Design review of a helical minibinder against a bacterial cupin domain protein

Target sequence: MSSLESKSFSTPDETRRFADKGAAEMVVLAGDTVFKDRFEPGWRWSEHVRPLAGTDTCQSPHLLYVVSGRMHFLMDGGTEGEVGPNEVARIEPGHDAWVVGDDACVLVDFGASATYALPAQRTAGAKA

Starting binder sequence: SEEEERREALKRYARNQIEELRELIREYEERKARGEASEEDERRFLRRAKRIIAIILQTISQL

Computed backbone of the complex, before any changes:
């Protein structure tokens, strides 16, 4: 059972518009989820995603390639890094992130959870 | 408040998904009107529309 499956982000399986300042196009290939994300200038996870997440910081892993723009990461432990065009990064769960500068950040993410950018299901008394 | 922030974020998110659905429908209808929508294009359109609708319902259920 050999196979070849290909998809285009121009006809994605799903588009997930963020609550503000960006969107993700998603393709699913043989059970693997890949995102192409566009984050507008001023986007910050703790500002624009945290209200919908069930956590204080992003708990999705990432294995990403930056097409254009720059993204700064602040890990829960205090380590910081910045990823720019044509760079690849592995980001562990537990971080904040924000677009650097006045250009949108466009990236492809091979490691994010399939529920990335969906509102977390709220439980009574839990942190939003 | 944090509860108010989450509620407003959910409303904004749902509105954005509704707009995405509207754009998807418009794009498909335009392709169909031009004779450029294959049977495969229709299947893809329906699959994507169903997923967006599911997301909208999931989001609204939390309001």
């Amino acid at each position: 059972m050999s196979s070849l499956e290909s998809k285009s982000f121009s006809t994605p399986d799903e588009t997930r518009r963020f609550a503000d300042k960006g969107a993700a196009e998603m393709v699913v290939l043989a059970g693997d989820t890949v995102f192409k994300d566009r984050f507008e200038p001023g986007w910050r996870w703790s500002e624009h995603v945290r209200p919908l997440a069930g956590t204080d910081t992003c708990q999705s892993p990432h294995l990403l390639y930056v097409v254009s723009g720059r993204m700064h990461f602040l890990m829960d432990g205090g380590t910081e890094g910045e990823v720019g065009p044509n760079e690849v990064a592995r980001i562990e769960p537990g971080h904040d992130a924000w677009v650097v500068g006045d250009d949108a950040c466009v990236l492809v993410d091979f490691g994010a959870s399939a529920t990335y950018a969906l509102p977390a299901q709220r439980t009574a008394g839990a942190k939003a | 408040s944090e509860e108010e922030e989450r509620r407003e974020a959910l409303k904004r998110y749902a509105r954005n998904q509704i707009e995405e659905l509207r754009e998807l429908i418009r794009e498909y209808e335009e392709r169909k009107a031009r004779g450029e929508a294959s049977e495969e294009d229709e299947r893809r359109f329906l699959r994507r529309a169903k997923r967006i609708i599911a997301i909208i319902l999931q989001t609204i259920s939390q309001l």

The site on this cupin domain-containing protein runs from T11 and P12 along the strand D13 to R17 and into the loop F18 to D20. It also takes in helical P51 and L52 and a loop spanning L118 to R122. The 63-residue binder sets two helices against it. All structures and outcomes here are computed, with each effect inferred by comparing modelled interfaces, and nothing is measured. Each trial alters the best design so far, called the reference.

Trial 1 is R6Y/R48E. Binder R6, in the first helix, hydrogen bonds to the backbone of target L52 and A120 and lies against target R122 despite their like charges. Binder R48, in the second helix, rests on target P12. Predicted binding is reduced, and the start remains the reference. The variant has no reliable placement on the target. Losing the arginine's backbone bonds is a plausible cause, though either change could be responsible.

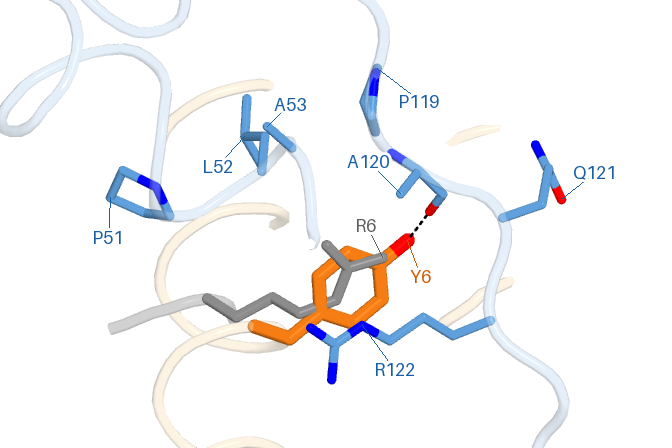
R6Y beside target L52, A120 and R122, with the old side chain gray, the new one orange and target residues blue. Each close-up shows one of several predicted models, with close polar atoms joined by dashes; the text goes by what most predictions agree on, which may be fewer bonds.

Trial 2 is Q17F, replacing a first-helix glutamine that hydrogen bonds to the backbone of target R17. The variant is predicted to bind worse and is dropped. It cannot be positioned with confidence, perhaps because a bulky ring with no hydrogen-bonding group suits this stretch of backbone poorly.

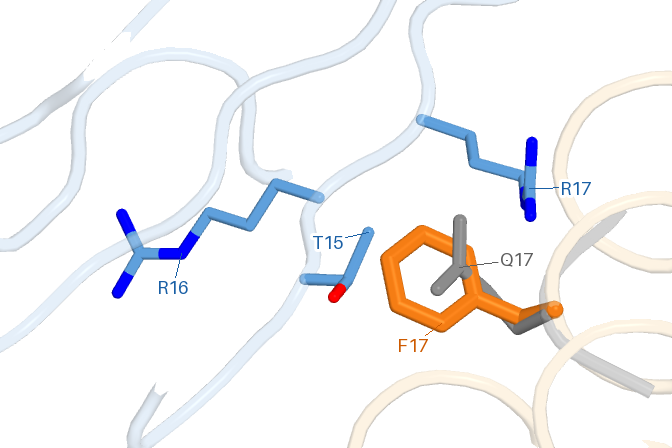
Q17F beside target T15, R16 and R17.

Trial 3 is E23V/R48A. Binder E23 forms a salt bridge with target R17, and binder R48 lies on target P12. Against the reference, modelled binding is judged worse, so neither change stays. No dependable complex emerges, and the lost charge pair cannot be separated from the lost packing.

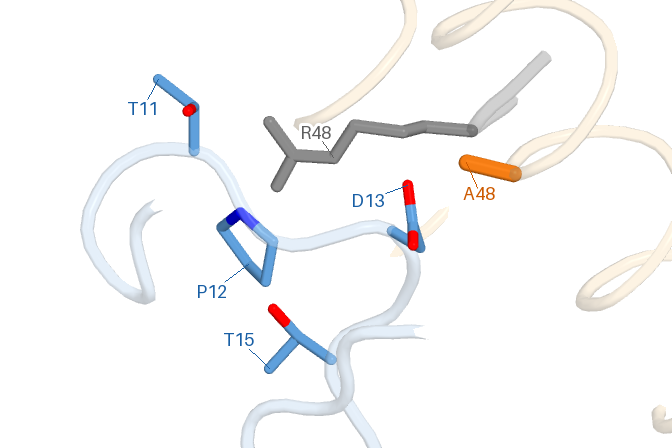
R48A beside target T11, P12, D13 and T15.

Trial 4 is Q17E/R48Y, at the binder residues touching the target's R17 backbone and P12, respectively. Predicted binding falls, and the pair is discarded. The binding mode is again uncertain. Glutamate normally cannot donate a hydrogen bond as glutamine can, which may matter, but the tyrosine could equally be at fault.

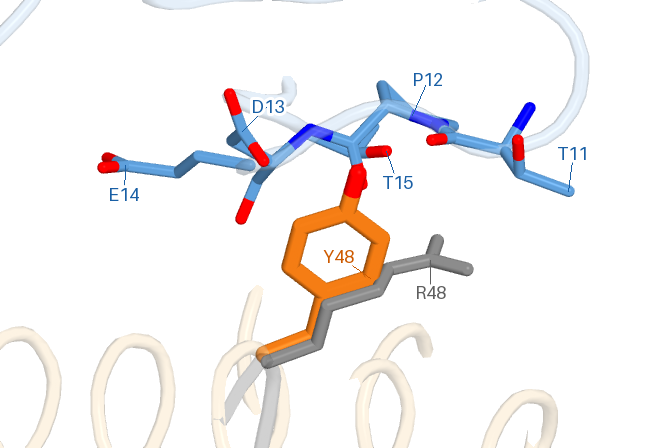
R48Y beside target P12 to T15, with the variant laid onto the earlier design's pose.

Trial 5 is Q62L, near the end of the second helix, where the glutamine only grazes target P119 to R122. The variant is expected to bind better and becomes the reference. The leucine packs against target P119, A120 and Q121, probably because it suits the nonpolar proline and alanine. Other contacts shift too: binder Q58 gains a hydrogen bond to the target's P119 backbone, while binder E3 loses its salt bridge with target R122.

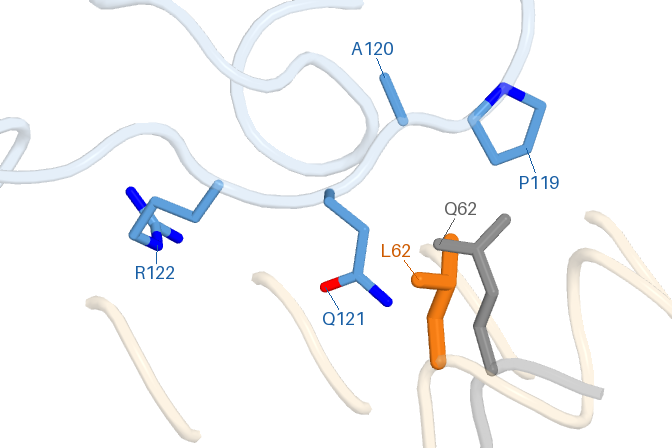
Q62L beside target P119, A120, Q121 and R122.

Trial 6 is Q17N/R48M. In the current reference, binder Q17 has only a faint contact with target R17, and binder R48 lies against target D13. Modelled binding is judged better, and both changes carry forward. Binder N17 still just brushes target R17, M48 lightly touches target P12 to T15, and binder Y13 picks up target A19. These light contacts do not explain the gain or show which change supplies it.

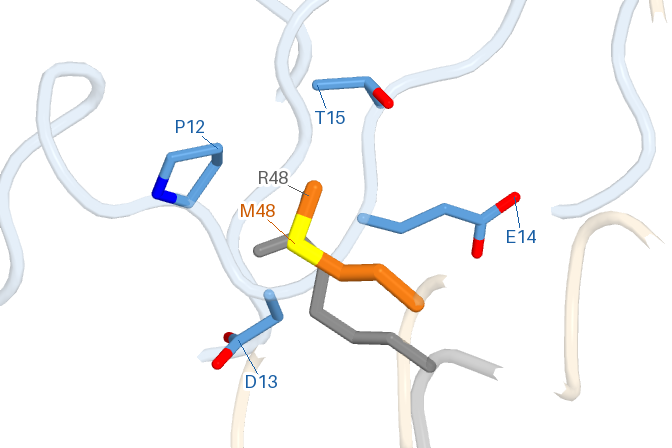
R48M beside target P12, D13, E14 and T15.

Trial 7 is R44Y/M48Y, both in the second helix. Binder R44 rests on target T11, and M48 skims target P12 to T15. Predicted binding is reduced, and the reference stands. Yet binder Y44 keeps the T11 contact and hydrogen bonds to the target's P12 backbone, while Y48 packs against target E14 and T15 and hydrogen bonds to T15. Meanwhile, binder R6 loses its packing on target P51 and binder Y13 leaves target A19, so the rings may gain their contacts at the first helix's expense.

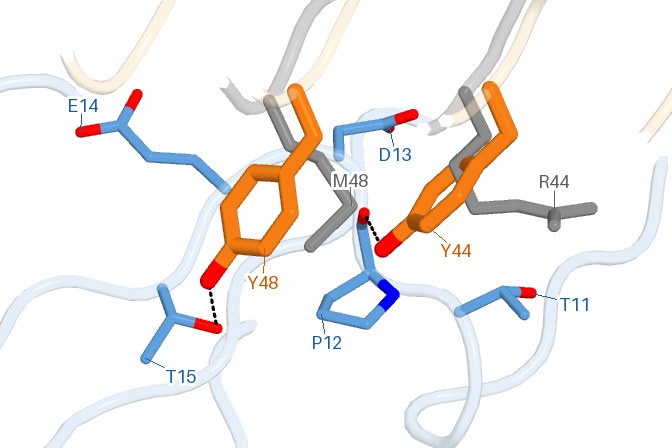
R44Y/M48Y beside target T11 to T15.

Trial 8 is L10F/R51Y. Binder L10 sits against target L52 and P119. Binder R51 packs and forms a salt bridge with target E14, close to the like charge of target R16. The variant is predicted to bind far worse and is dropped. It has no trustworthy pose. Crowding by the phenylalanine and loss of the salt bridge are both reasonable explanations.

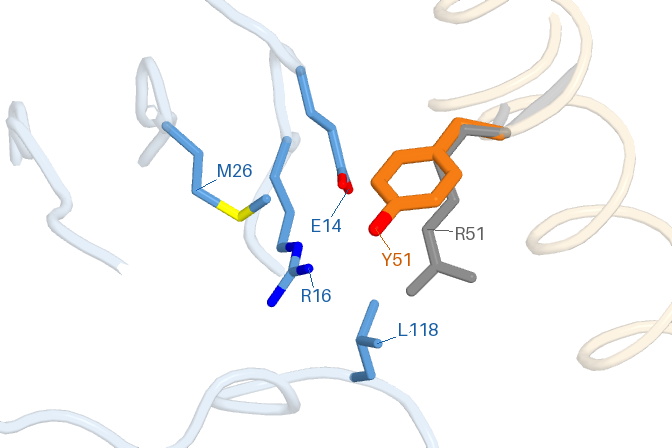
R51Y beside target E14, R16, M26 and L118, with the variant laid onto the earlier design's pose.

Trial 9 is R43E/M48R. Binder R43 has no lasting target contact, and M48 lightly touches target P12 to T15. Computed binding is judged worse, so neither change is kept. The restored arginine packs on target P12 and hydrogen bonds to its backbone, E43 stays clear of the target, and binder A9 loses target P51. This hints that methionine serves better at 48, although the charge reversal at 43 could act indirectly.

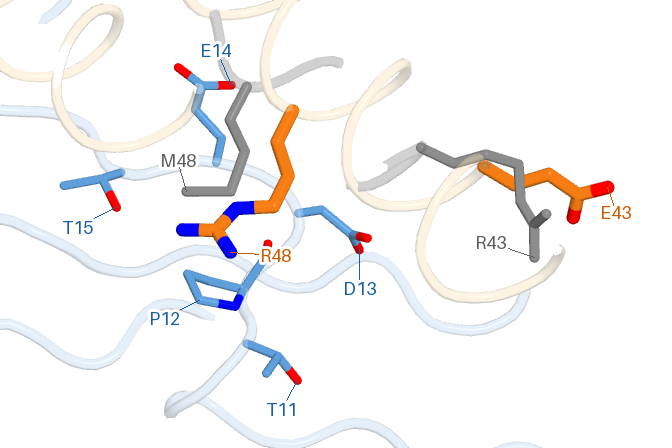
R43E/M48R with target T11 to T15.

Trial 10 is R6V/A9Y. Binder R6 now hydrogen bonds to the backbone of target P51, L52 and A120, and binder A9 fits against target P51 and L52. Predicted binding drops sharply, and the reference is retained. The variant finds no convincing placement. Valine cannot make those side-chain hydrogen bonds, and tyrosine may be too large for the alanine's space.

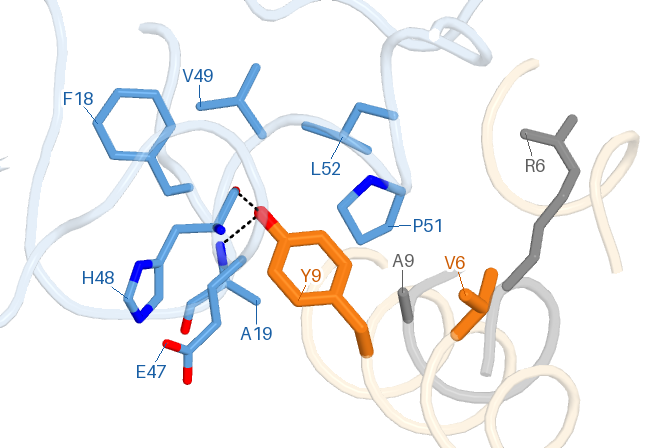
R6V/A9Y beside target F18, A19, P51 and L52.

Trial 11 is E2A/R44I. Binder E2 makes glancing contact with target R122, and binder R44 rests on target T11. The variant is expected to bind far worse and is set aside. Its position on the target is unresolved, and such modest lost contacts do not account for so large a fall.

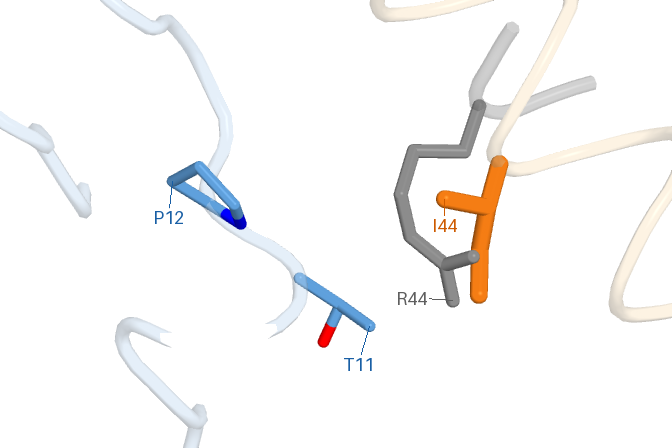
R44I beside target T11 and P12.

Trial 12 is Y13L, in the first helix. The tyrosine hydrogen bonds to the backbone of target R17 and packs against target F18, A19, L52 and P119. Modelled binding is judged better, making this the new reference. The leucine keeps the F18, A19 and P119 contacts. Binder N16 and N17 gain hydrogen bonds to the backbone of target F18 and R17, respectively, and binder R12 reaches target D20. The smaller side chain probably lets its neighbors settle against the target.

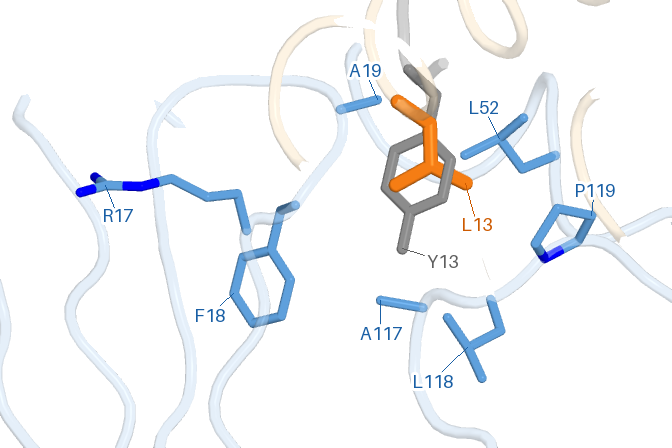
Y13L beside target R17, F18, A19, L52 and P119.

Trial 13 is E20L/I52L, one change in each helix. Binder E20 packs on target T15 and R17, with a hydrogen bond to the first and a salt bridge to the second. Binder I52 scarcely reaches target T15. Predicted binding improves, and both changes are adopted. Binder L20 lies across target T15, R16 and R17, and binder L52 meets target R16. Covering the strand, including the nonpolar stems of its arginines, seems to outweigh the lost polar bonds, though neither leucine is tested alone.

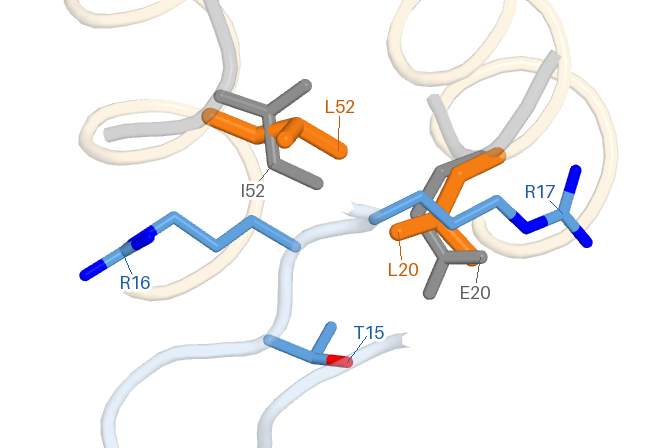
E20L/I52L beside target T15, R16 and R17.

Trial 14 is E29R/R47A. Binder E29 has no persistent target contact, while binder R47 forms a salt bridge with target D13. The variant is predicted to bind better and takes over as the reference. Neither new residue contacts the target consistently. Binder I55 gains packing on target E14, and binder R44 leaves target T11. The salt bridge appears dispensable, but the source of the gain is unclear.

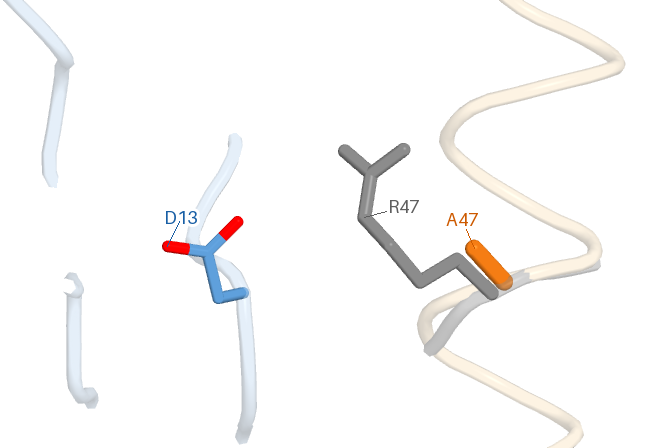
R47A beside target D13.

Trial 15 is E23N, at the binder glutamate paired with target R17. Computed binding is judged about equivalent, so the reference keeps E23. The asparagine makes no stable target contact, while binder R51 gains a hydrogen bond to the target's D13 backbone. The lost salt bridge either contributes little or is compensated.

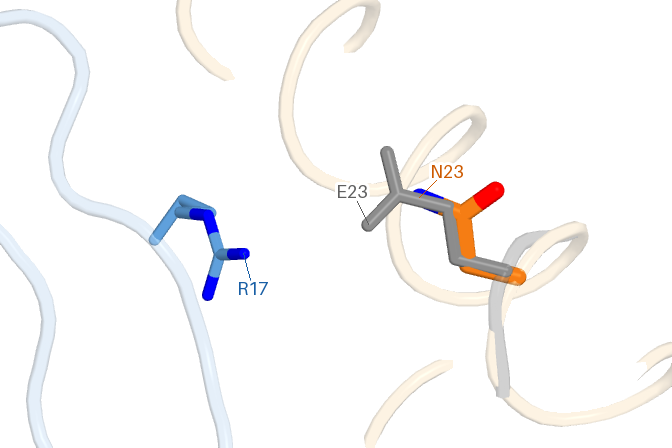
E23N beside target R17.

Trial 16 is E19I, at a first-helix glutamate that grazes target R17. Predicted binding is essentially unchanged, and the change is not kept. The isoleucine makes equally little contact, suggesting that this position is too peripheral to add useful packing.

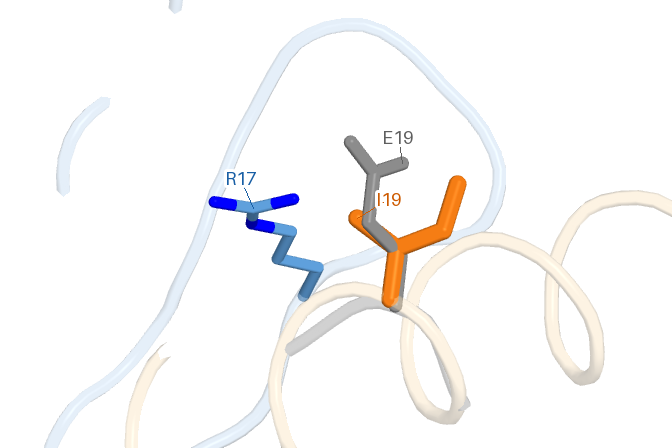
E19I beside target R17.

Trial 17 is E23D/L62Q. Binder E23 pairs with target R17, and binder L62 packs against target P119. The variant is expected to bind about equally, and the reference stays. Aspartate preserves the salt bridge, while glutamine returns to brushing target P119 to R122. The leucine may matter less in this improved interface than in trial 5, or the aspartate may offset its loss.

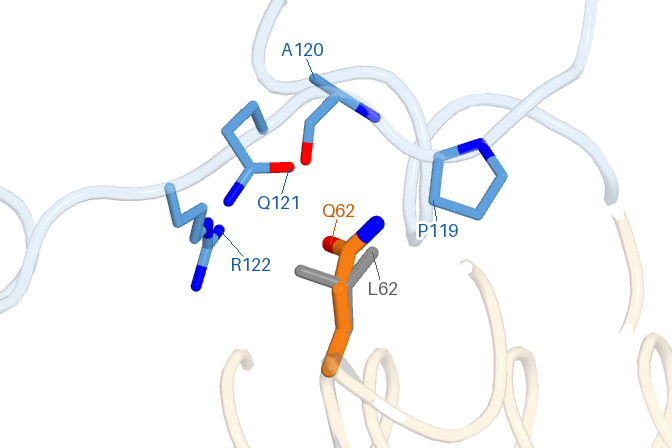
L62Q beside target P119, A120, Q121 and R122.

The best design is the one from trial 14, carrying Y13L/Q17N/E20L/E29R/R47A/R48M/I52L/Q62L. It is predicted to bind far better than the start, with a confidently modelled interface.

Final binder sequence: SEEEERREALKRLARNNIELLRELIREYRERKARGEASEEDERRFLAMAKRLIAIILQTISLL

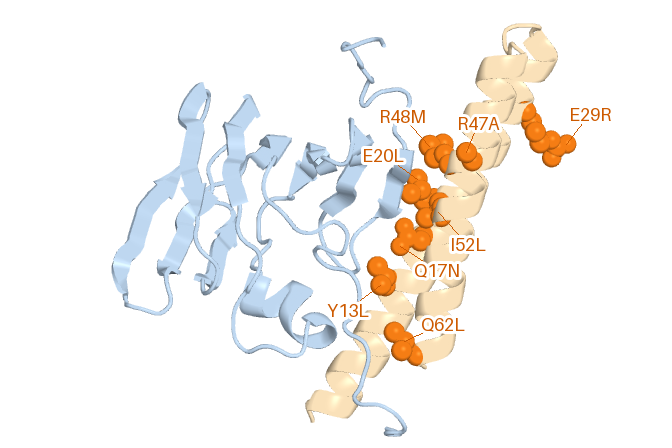
The final complex, with the target pale blue, the binder pale orange and side chains that differ from the start shown as orange spheres.

For this target, the predictions favor medium-sized nonpolar side chains around a few polar groups that reach the target's backbone. Binder L10 and L13 cover target P119 along with target L52, F18 and A19, and small binder A9 fits beside target L52. Binder L20, M48, L52 and I55 cover target P12 and the E14 to R17 strand. Leucine at binder position 62 adds packing on target P119, though its benefit may depend on context.

The polar groups to keep are binder R6, bonded to the backbone of target L52 and A120, and binder N16 and N17, bonded to that of target R17 to A19. Binder R51 and R12 pair with target E14 and D20. The first is worth preserving, although it is only changed alongside another residue, and the second is untested. The salt bridges from binder positions 20, 23 and 47 appear expendable, and isoleucine at 19 adds nothing evident.

The predictions argue against adding aromatic bulk. Every variant that introduces a ring, at binder position 6, 9, 10, 17, 44, 48 or 51, has worse predicted binding, although only Q17F isolates the effect. Exchanging the ring at 13 for leucine improves it. Extra local contacts and salt bridges are a poor guide here unless the rest of the modelled interface holds.